Editing a nanobody against an EVE domain-containing protein

The target, an EVE domain-containing protein from Bacteroidota: MNRWLIKSDPEEYGWELMQKDKTTLWTGVRNYQARNNLRLMKKGDELLFYHSNIDMAIVGLCKLNKEAQPDPTATEGDWSCVEIKAIRSLAKPVTLSQIKAHEDLQQFGLVRNARLSVMPVSEKEWQAISDMAGE

The starting nanobody: EVQLVESGGGLVQPGGSLRLSCAASGSLIIFYKNAWYRQAPGKGRELVAGINRRGSTNYADSVKGRFTISRDNAKNTLYLQMNSLRPEDTAVYYCAFELRDRDTDEILRYWGQGTLVTVSS

A model of the two together, with the target as the first chain:
């Protein structure tokens, strides 16, 4: 089982809407590295849902429901999406400020690569985030 | 590829009503923010009404209270109900679907061909 983080602007598609929808195709990824990360996901993998721009916090947990398929919003290029399902809100949101201050997360992609919307989360990184979320 | 086809334009008297439709194919309306724009002769394209993925709406000041944007997800169709039409509403009306690139935050817009609305006595 692999673990991931996905970013979404809460003004476009926030955690509240993800929970209301229960499942969604995760469309609109247009970075090759992020696309390649989607293609590595397997059913049952866990995903942290991160609010970008305004909230700047990890707020929820999803699971991968369907593995990579063509992105129906693409008009050009070879782009992929996955289907995810909402599992639960974190007990406490974990802010970007908390993540940047945590010594065990200095190599985490969220700190190192601001332009990447889909990234892996190592077991150690996952544990640190879960501890901060009170889980 | 998403394709958008507007319909429902025409000639109408001041004070009249029209309902514009935008039928989408090739993708689902729920993946986008949806909007109506209009372009009067000699002017730039301006936003008339938008509806985001949450269903929240916004309107240009000039049309508030007169126009209503809505969508029917099952029919994959966006609507604009235009009431109390005025001569200054005369324009080509365009349907637009907007996709935010998740990695760069750039807005990609997909346009229909437009439908003409003429308000004249």

The site consists mostly of target loops, including acidic D9 and E12, the stretch from W26 to N31, P72 to T75, and S117. The nanobody meets it mainly through CDR1 and CDR3, with CDR2 beside target Y13 and L17. Residues are numbered sequentially along each chain and belong to the nanobody unless marked as the target's. Every structure and binding outcome here comes from prediction, not experiment. Each trial edits the working design, the best so far, and is compared with it.

The first trial pairs R54S in CDR2 with L99A in CDR3. R54 rests on target L17, and L99 on target G28 and T73. The pair is predicted to weaken binding greatly. No reliable pose emerges, perhaps because both shorter side chains give up packing.

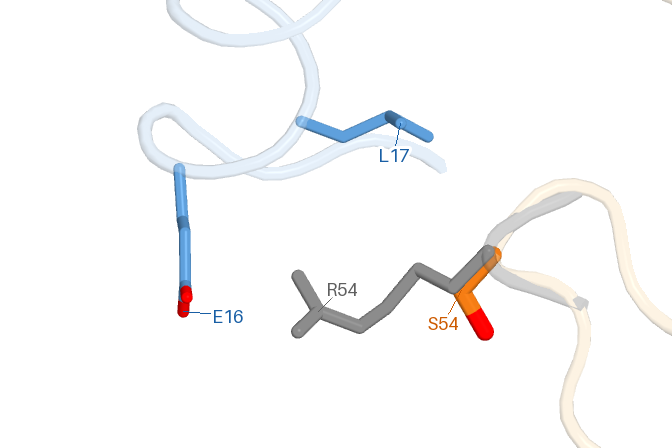
R54S near target E16 and L17, with the old side chain gray, the new one orange and target residues blue. The close-ups each come from a single predicted structure, whose polar contacts are dashed; a bond that most other predictions lack is treated as absent in the text.

Next come Y32D in CDR1 and Y110V in CDR3, replacing tyrosines that lie against target T73 and T75, respectively. The variant is predicted to bind more tightly and becomes the working design. V110 still touches target T75, while D32 sits near the like charge of target E12 and R100 loses its salt bridge to target D9. New backbone hydrogen bonds, from V2 to target P72 and I30 to target T27, may outweigh those costs.

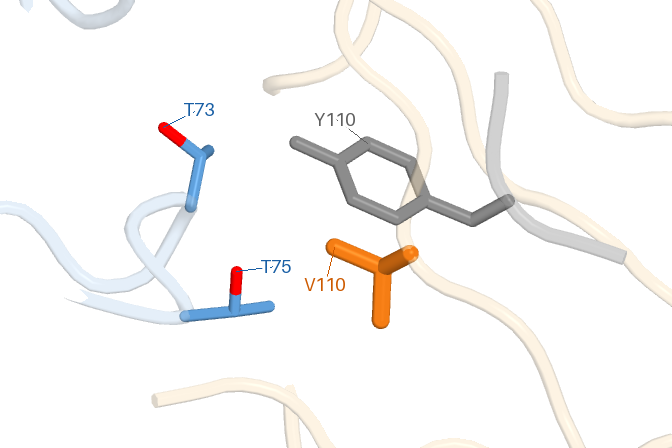
Y110V with target T73 and T75.

D32E lengthens the acid beside target E12, and L108F enlarges a CDR3 residue touching target R30. Together they are predicted to diminish binding sharply, leaving the pose uncertain. The longer acid may bring the negative charges closer.

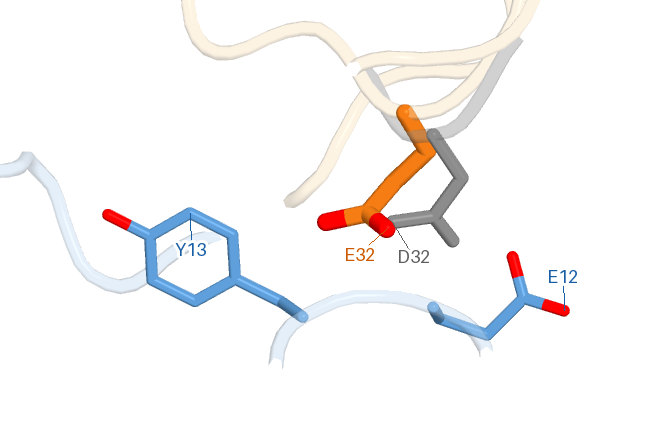
D32E overlaid on the earlier design's pose, near target E12 and Y13.

I30T and F31P alter neighbors in CDR1. I30 contacts target T27, P72 and T73, and F31 also touches target T73. This design is predicted to bind far more weakly. It finds no dependable placement, possibly because threonine offers less nonpolar surface and proline constrains the backbone.

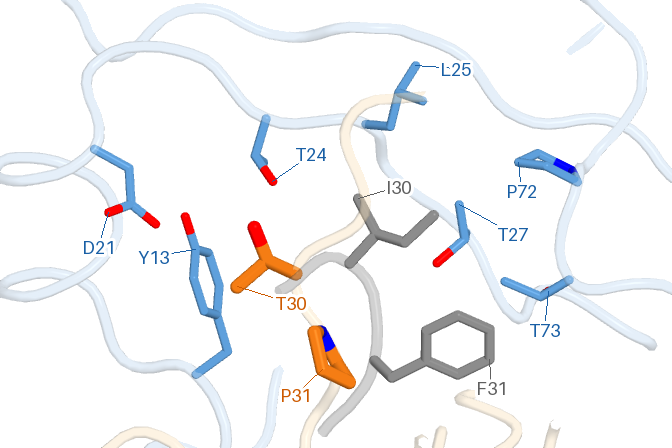
I30T and F31P with target L25, T27, P72 and T73.

I30Y puts a ring at that same CDR1 position, while D103R reverses a CDR3 charge that hydrogen bonds to target S117 and the backbone of target N31. The combination is predicted to weaken binding severely. The pose is unresolved, but arginine seems ill suited to a spot where aspartate can accept hydrogen bonds.

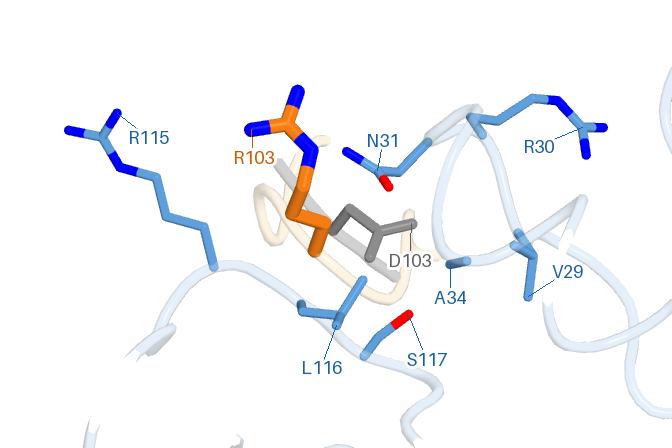
D103R with target R30, N31 and S117.

I30V trims the residue on target T27, P72 and T73, and L108I reshapes the one on target R30. These edits are predicted to diminish binding. I108 keeps its contact. V30 retains the backbone bond to target T27 but packs against target L25 instead, suggesting that isoleucine's extra carbon helps it reach its former partners.

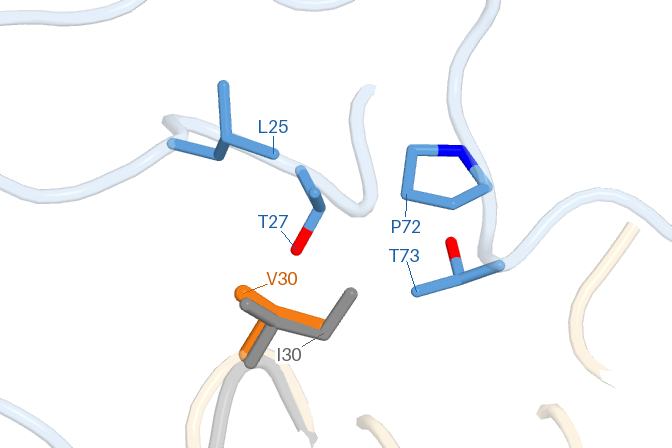
I30V with target L25, T27, P72 and T73.

L99Q makes the contact with target T27, G28 and T73 polar, and D103V makes the partner of target N31 and S117 nonpolar. The result is predicted to bind much more weakly, with no trustworthy pose. Valine's side chain cannot hydrogen bond, and glutamine may be costly to bury.

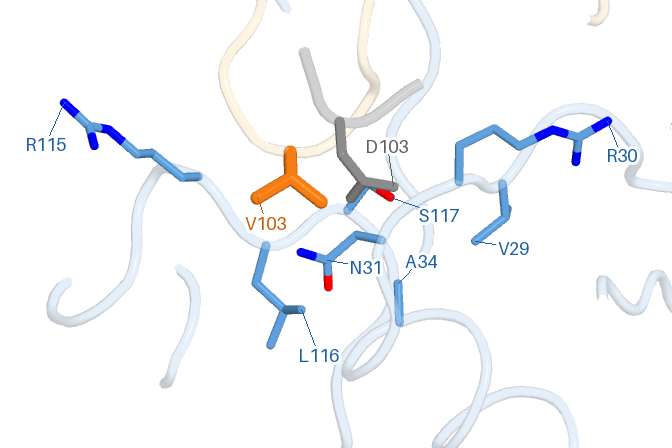
D103V with target R30, N31 and S117.

D32F replaces the acid near target E12, and D105G removes a CDR3 side chain with no lasting target contact. The pair is predicted to boost binding and is carried forward. F32 lies against target T73, and F31 regains target L25 and T27, although the backbone bonds from V2 and I30 disappear. Relief of charge repulsion is a plausible cause, but G105, still out of contact, could also help the loop bend.

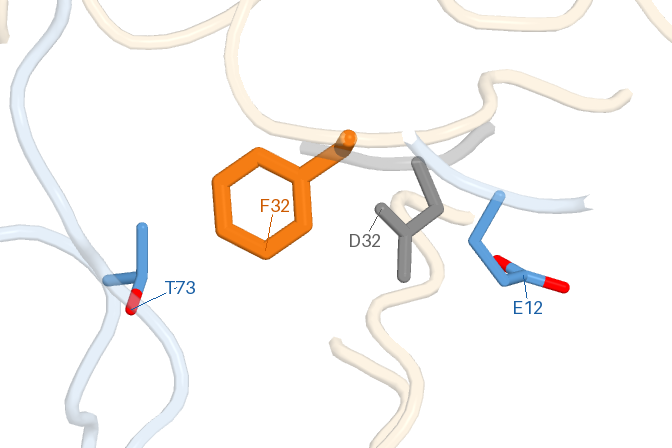
D32F with target E12 and T73.

F31Y adds a hydroxyl to the ring on target L25, T27 and T73, while R53W replaces the CDR2 residue on target Y13. This variant is predicted to bind far more weakly. W53 touches target E12, Y13 and L17 and hydrogen bonds to the target E12 backbone, but Y31 holds only target L25. The bulky tryptophan may shift the nanobody at CDR1's expense.

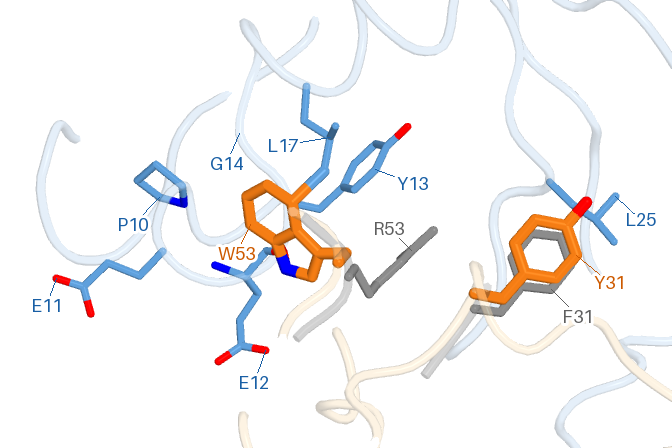
R53W and F31Y with target E12, Y13, L17 and L25.

D103E extends the acid at target N31 and S117, and L108K replaces a leucine now just grazing target R30. Predicted binding stays about the same, so the working design stands. E103 preserves the aspartate's contacts, presumably through the same carboxylate chemistry. K108 makes no persistent contact, and R102 loses a backbone bond to target G28.

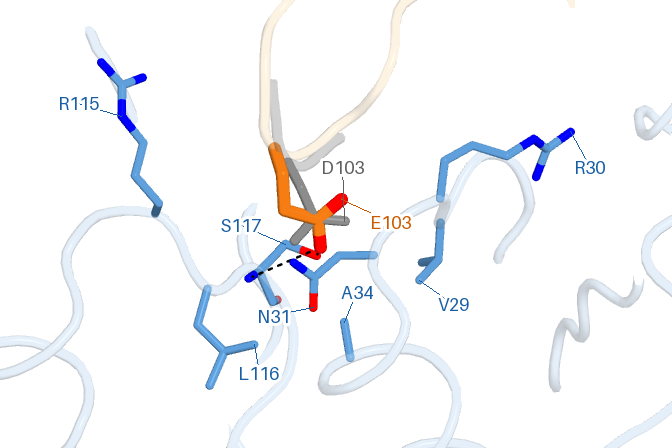
D103E with target R30, N31 and S117.

R102H and D103Y change adjacent CDR3 residues. R102 hydrogen bonds to target S8 and the backbones of target T27 and G28, and packs against target W26; D103 holds target S117. The edits are predicted to diminish binding drastically. No convincing pose forms, probably because the rings cannot reproduce this polar network.

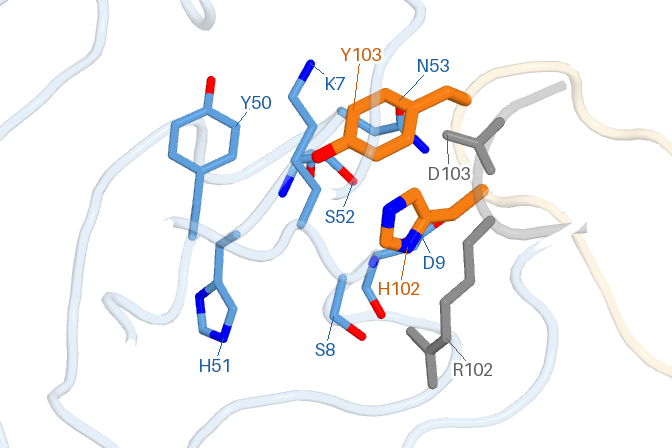
R102H and D103Y overlaid on the earlier design's pose, near target K7, S8 and D9.

L28M changes a CDR1 contact with target P72, and R102Y replaces the arginine bonded to target S8, T27 and G28. They are predicted to weaken binding greatly. M28 loses contact, and Y102 settles against target K7, S52 and S117 without the arginine's hydrogen bonds, a likely source of the loss.

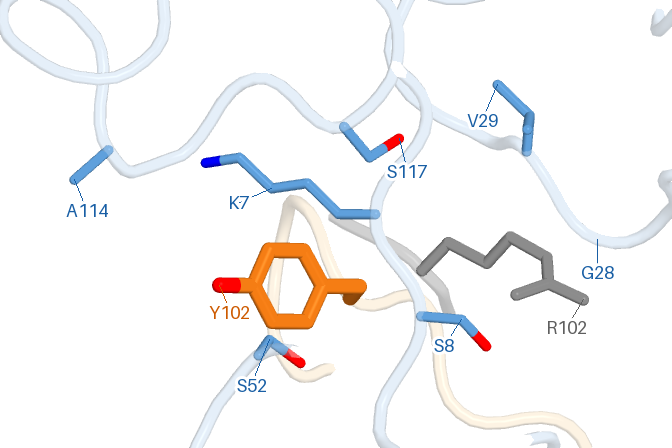
R102Y with target K7, S8, G28, S52 and S117.

F31Y, at the ring on target L25, T27 and T73, is now paired with R100K, at a CDR3 salt bridge to target E12. The pair is predicted to strengthen binding and gives the new working design. Y31 keeps target L25 and T27, while K100 bridges to target D9 and still touches target E12. Lysine may fit this acidic patch better, though neither edit is isolated. The result also points to R53W as the problem in the earlier pairing.

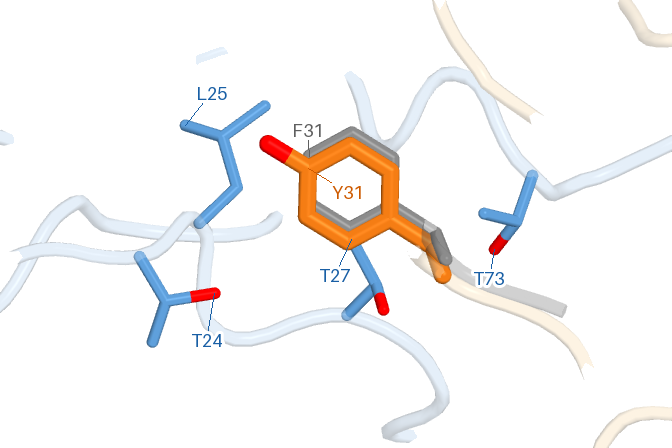
F31Y with target T24, L25, T27 and T73.

R54Y replaces an arginine now salt bridged to target E16, and L108F again changes the contact with target R30. Predicted binding is essentially unchanged, and neither edit is kept. Y54 touches target L17 and hydrogen bonds to the backbones of target P10 and G14, perhaps offsetting the lost bridge. F108 only brushes target R30; its tolerance here casts suspicion on D32E in their earlier trial.

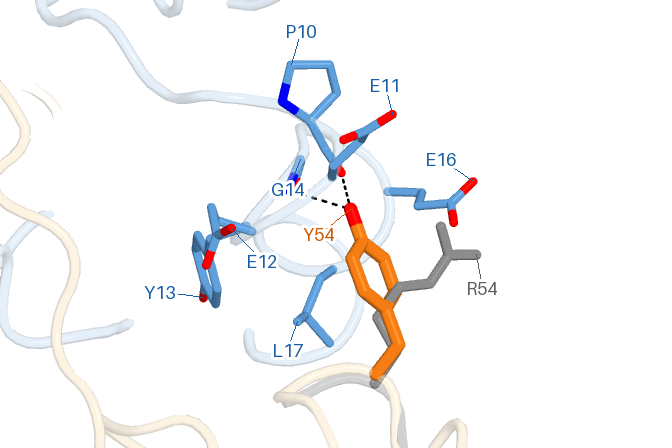
R54Y with target P10, G14, E16 and L17.

L99D puts an acid where leucine meets target G28, and D103E lengthens the residue bonded to target R30, N31 and S117. The variant is predicted to bind more weakly. D99 gains hydrogen bonds to target T27 and G28, but E103 loses those to the target backbone, and K100 its bridge to target D9. Since D103E was tolerated before, burying charge at 99 is the likelier cost.

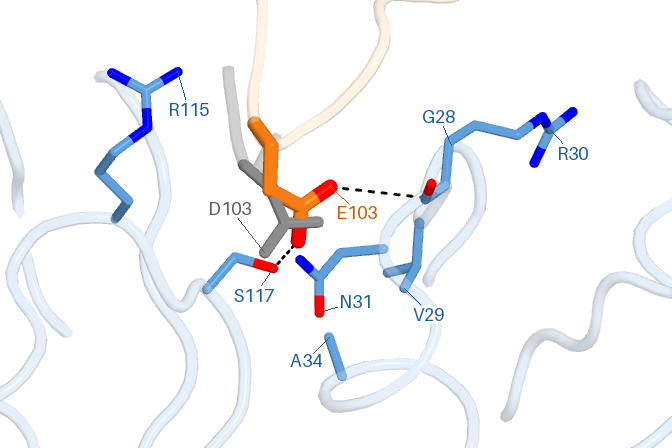
D103E with target R30, N31 and S117.

Y31G removes the ring on target L25 and T27, while L99F enlarges the residue on target G28. Together they are predicted to diminish binding steeply. F99 adds target R30 and T73 to its contacts, but G31 holds nothing steadily, suggesting that the added packing cannot replace the lost ring.

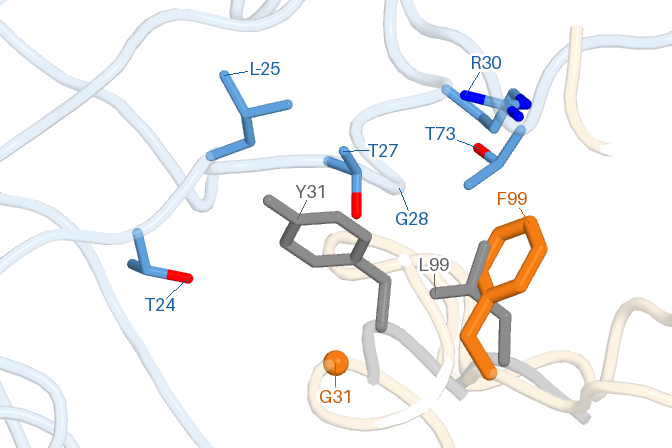
Y31G and L99F with target L25, T27, G28, R30 and T73.

Y31D swaps that ring on target L25 and T27 for an acid, and R102Y again replaces the arginine at target S8 and W26 to G28. This design is predicted to bind much more weakly. Its pose is indeterminate, consistent with losing both aromatic packing and hydrogen bonds.

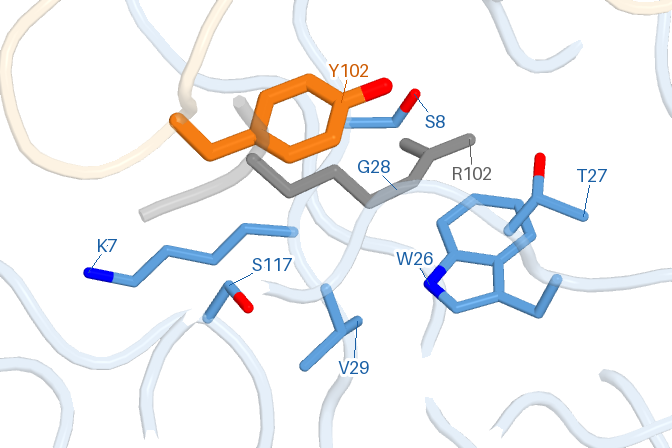
R102Y overlaid on the earlier design's pose, near target S8, W26, T27 and G28.

The best design overall carries F31Y, Y32F, R100K, D105G and Y110V. It has a confidently modelled interface and is predicted to bind far more tightly than the start.

Its sequence: EVQLVESGGGLVQPGGSLRLSCAASGSLIIYFKNAWYRQAPGKGRELVAGINRRGSTNYADSVKGRFTISRDNAKNTLYLQMNSLRPEDTAVYYCAFELKDRDTGEILRVWGQGTLVTVSS

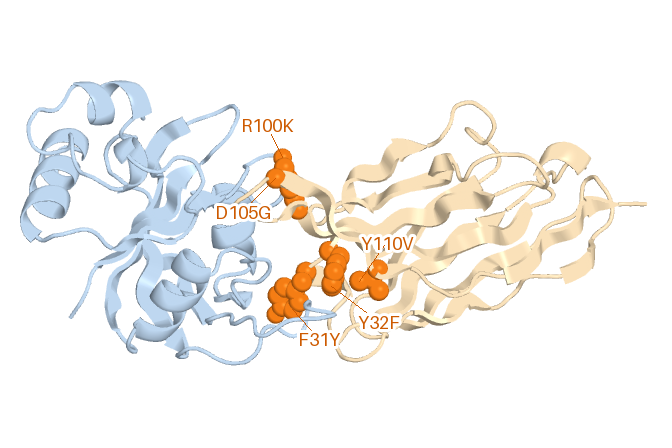
The final complex, with the target pale blue, the nanobody pale orange and side chains that differ from the start as orange spheres.

Because the edits came in pairs, preferences at single positions are inferences. In CDR3, the predictions favor arginine at 102 for target S8 and W26 to G28, an acid at 103 for target N31 and S117, a positive side chain at 100 for target D9 and E12, and leucine at 99 against target G28. In CDR1, they favor isoleucine at 30, an aromatic ring at 31 on target L25 and T27, and phenylalanine at 32 on target T73. Positions 54 and 108 appear more forgiving. The predictions argue against rings at 102, non-acidic residues at 103, polar residues at 99, loss of the ring at 31, glutamate at 32 and tryptophan at 53.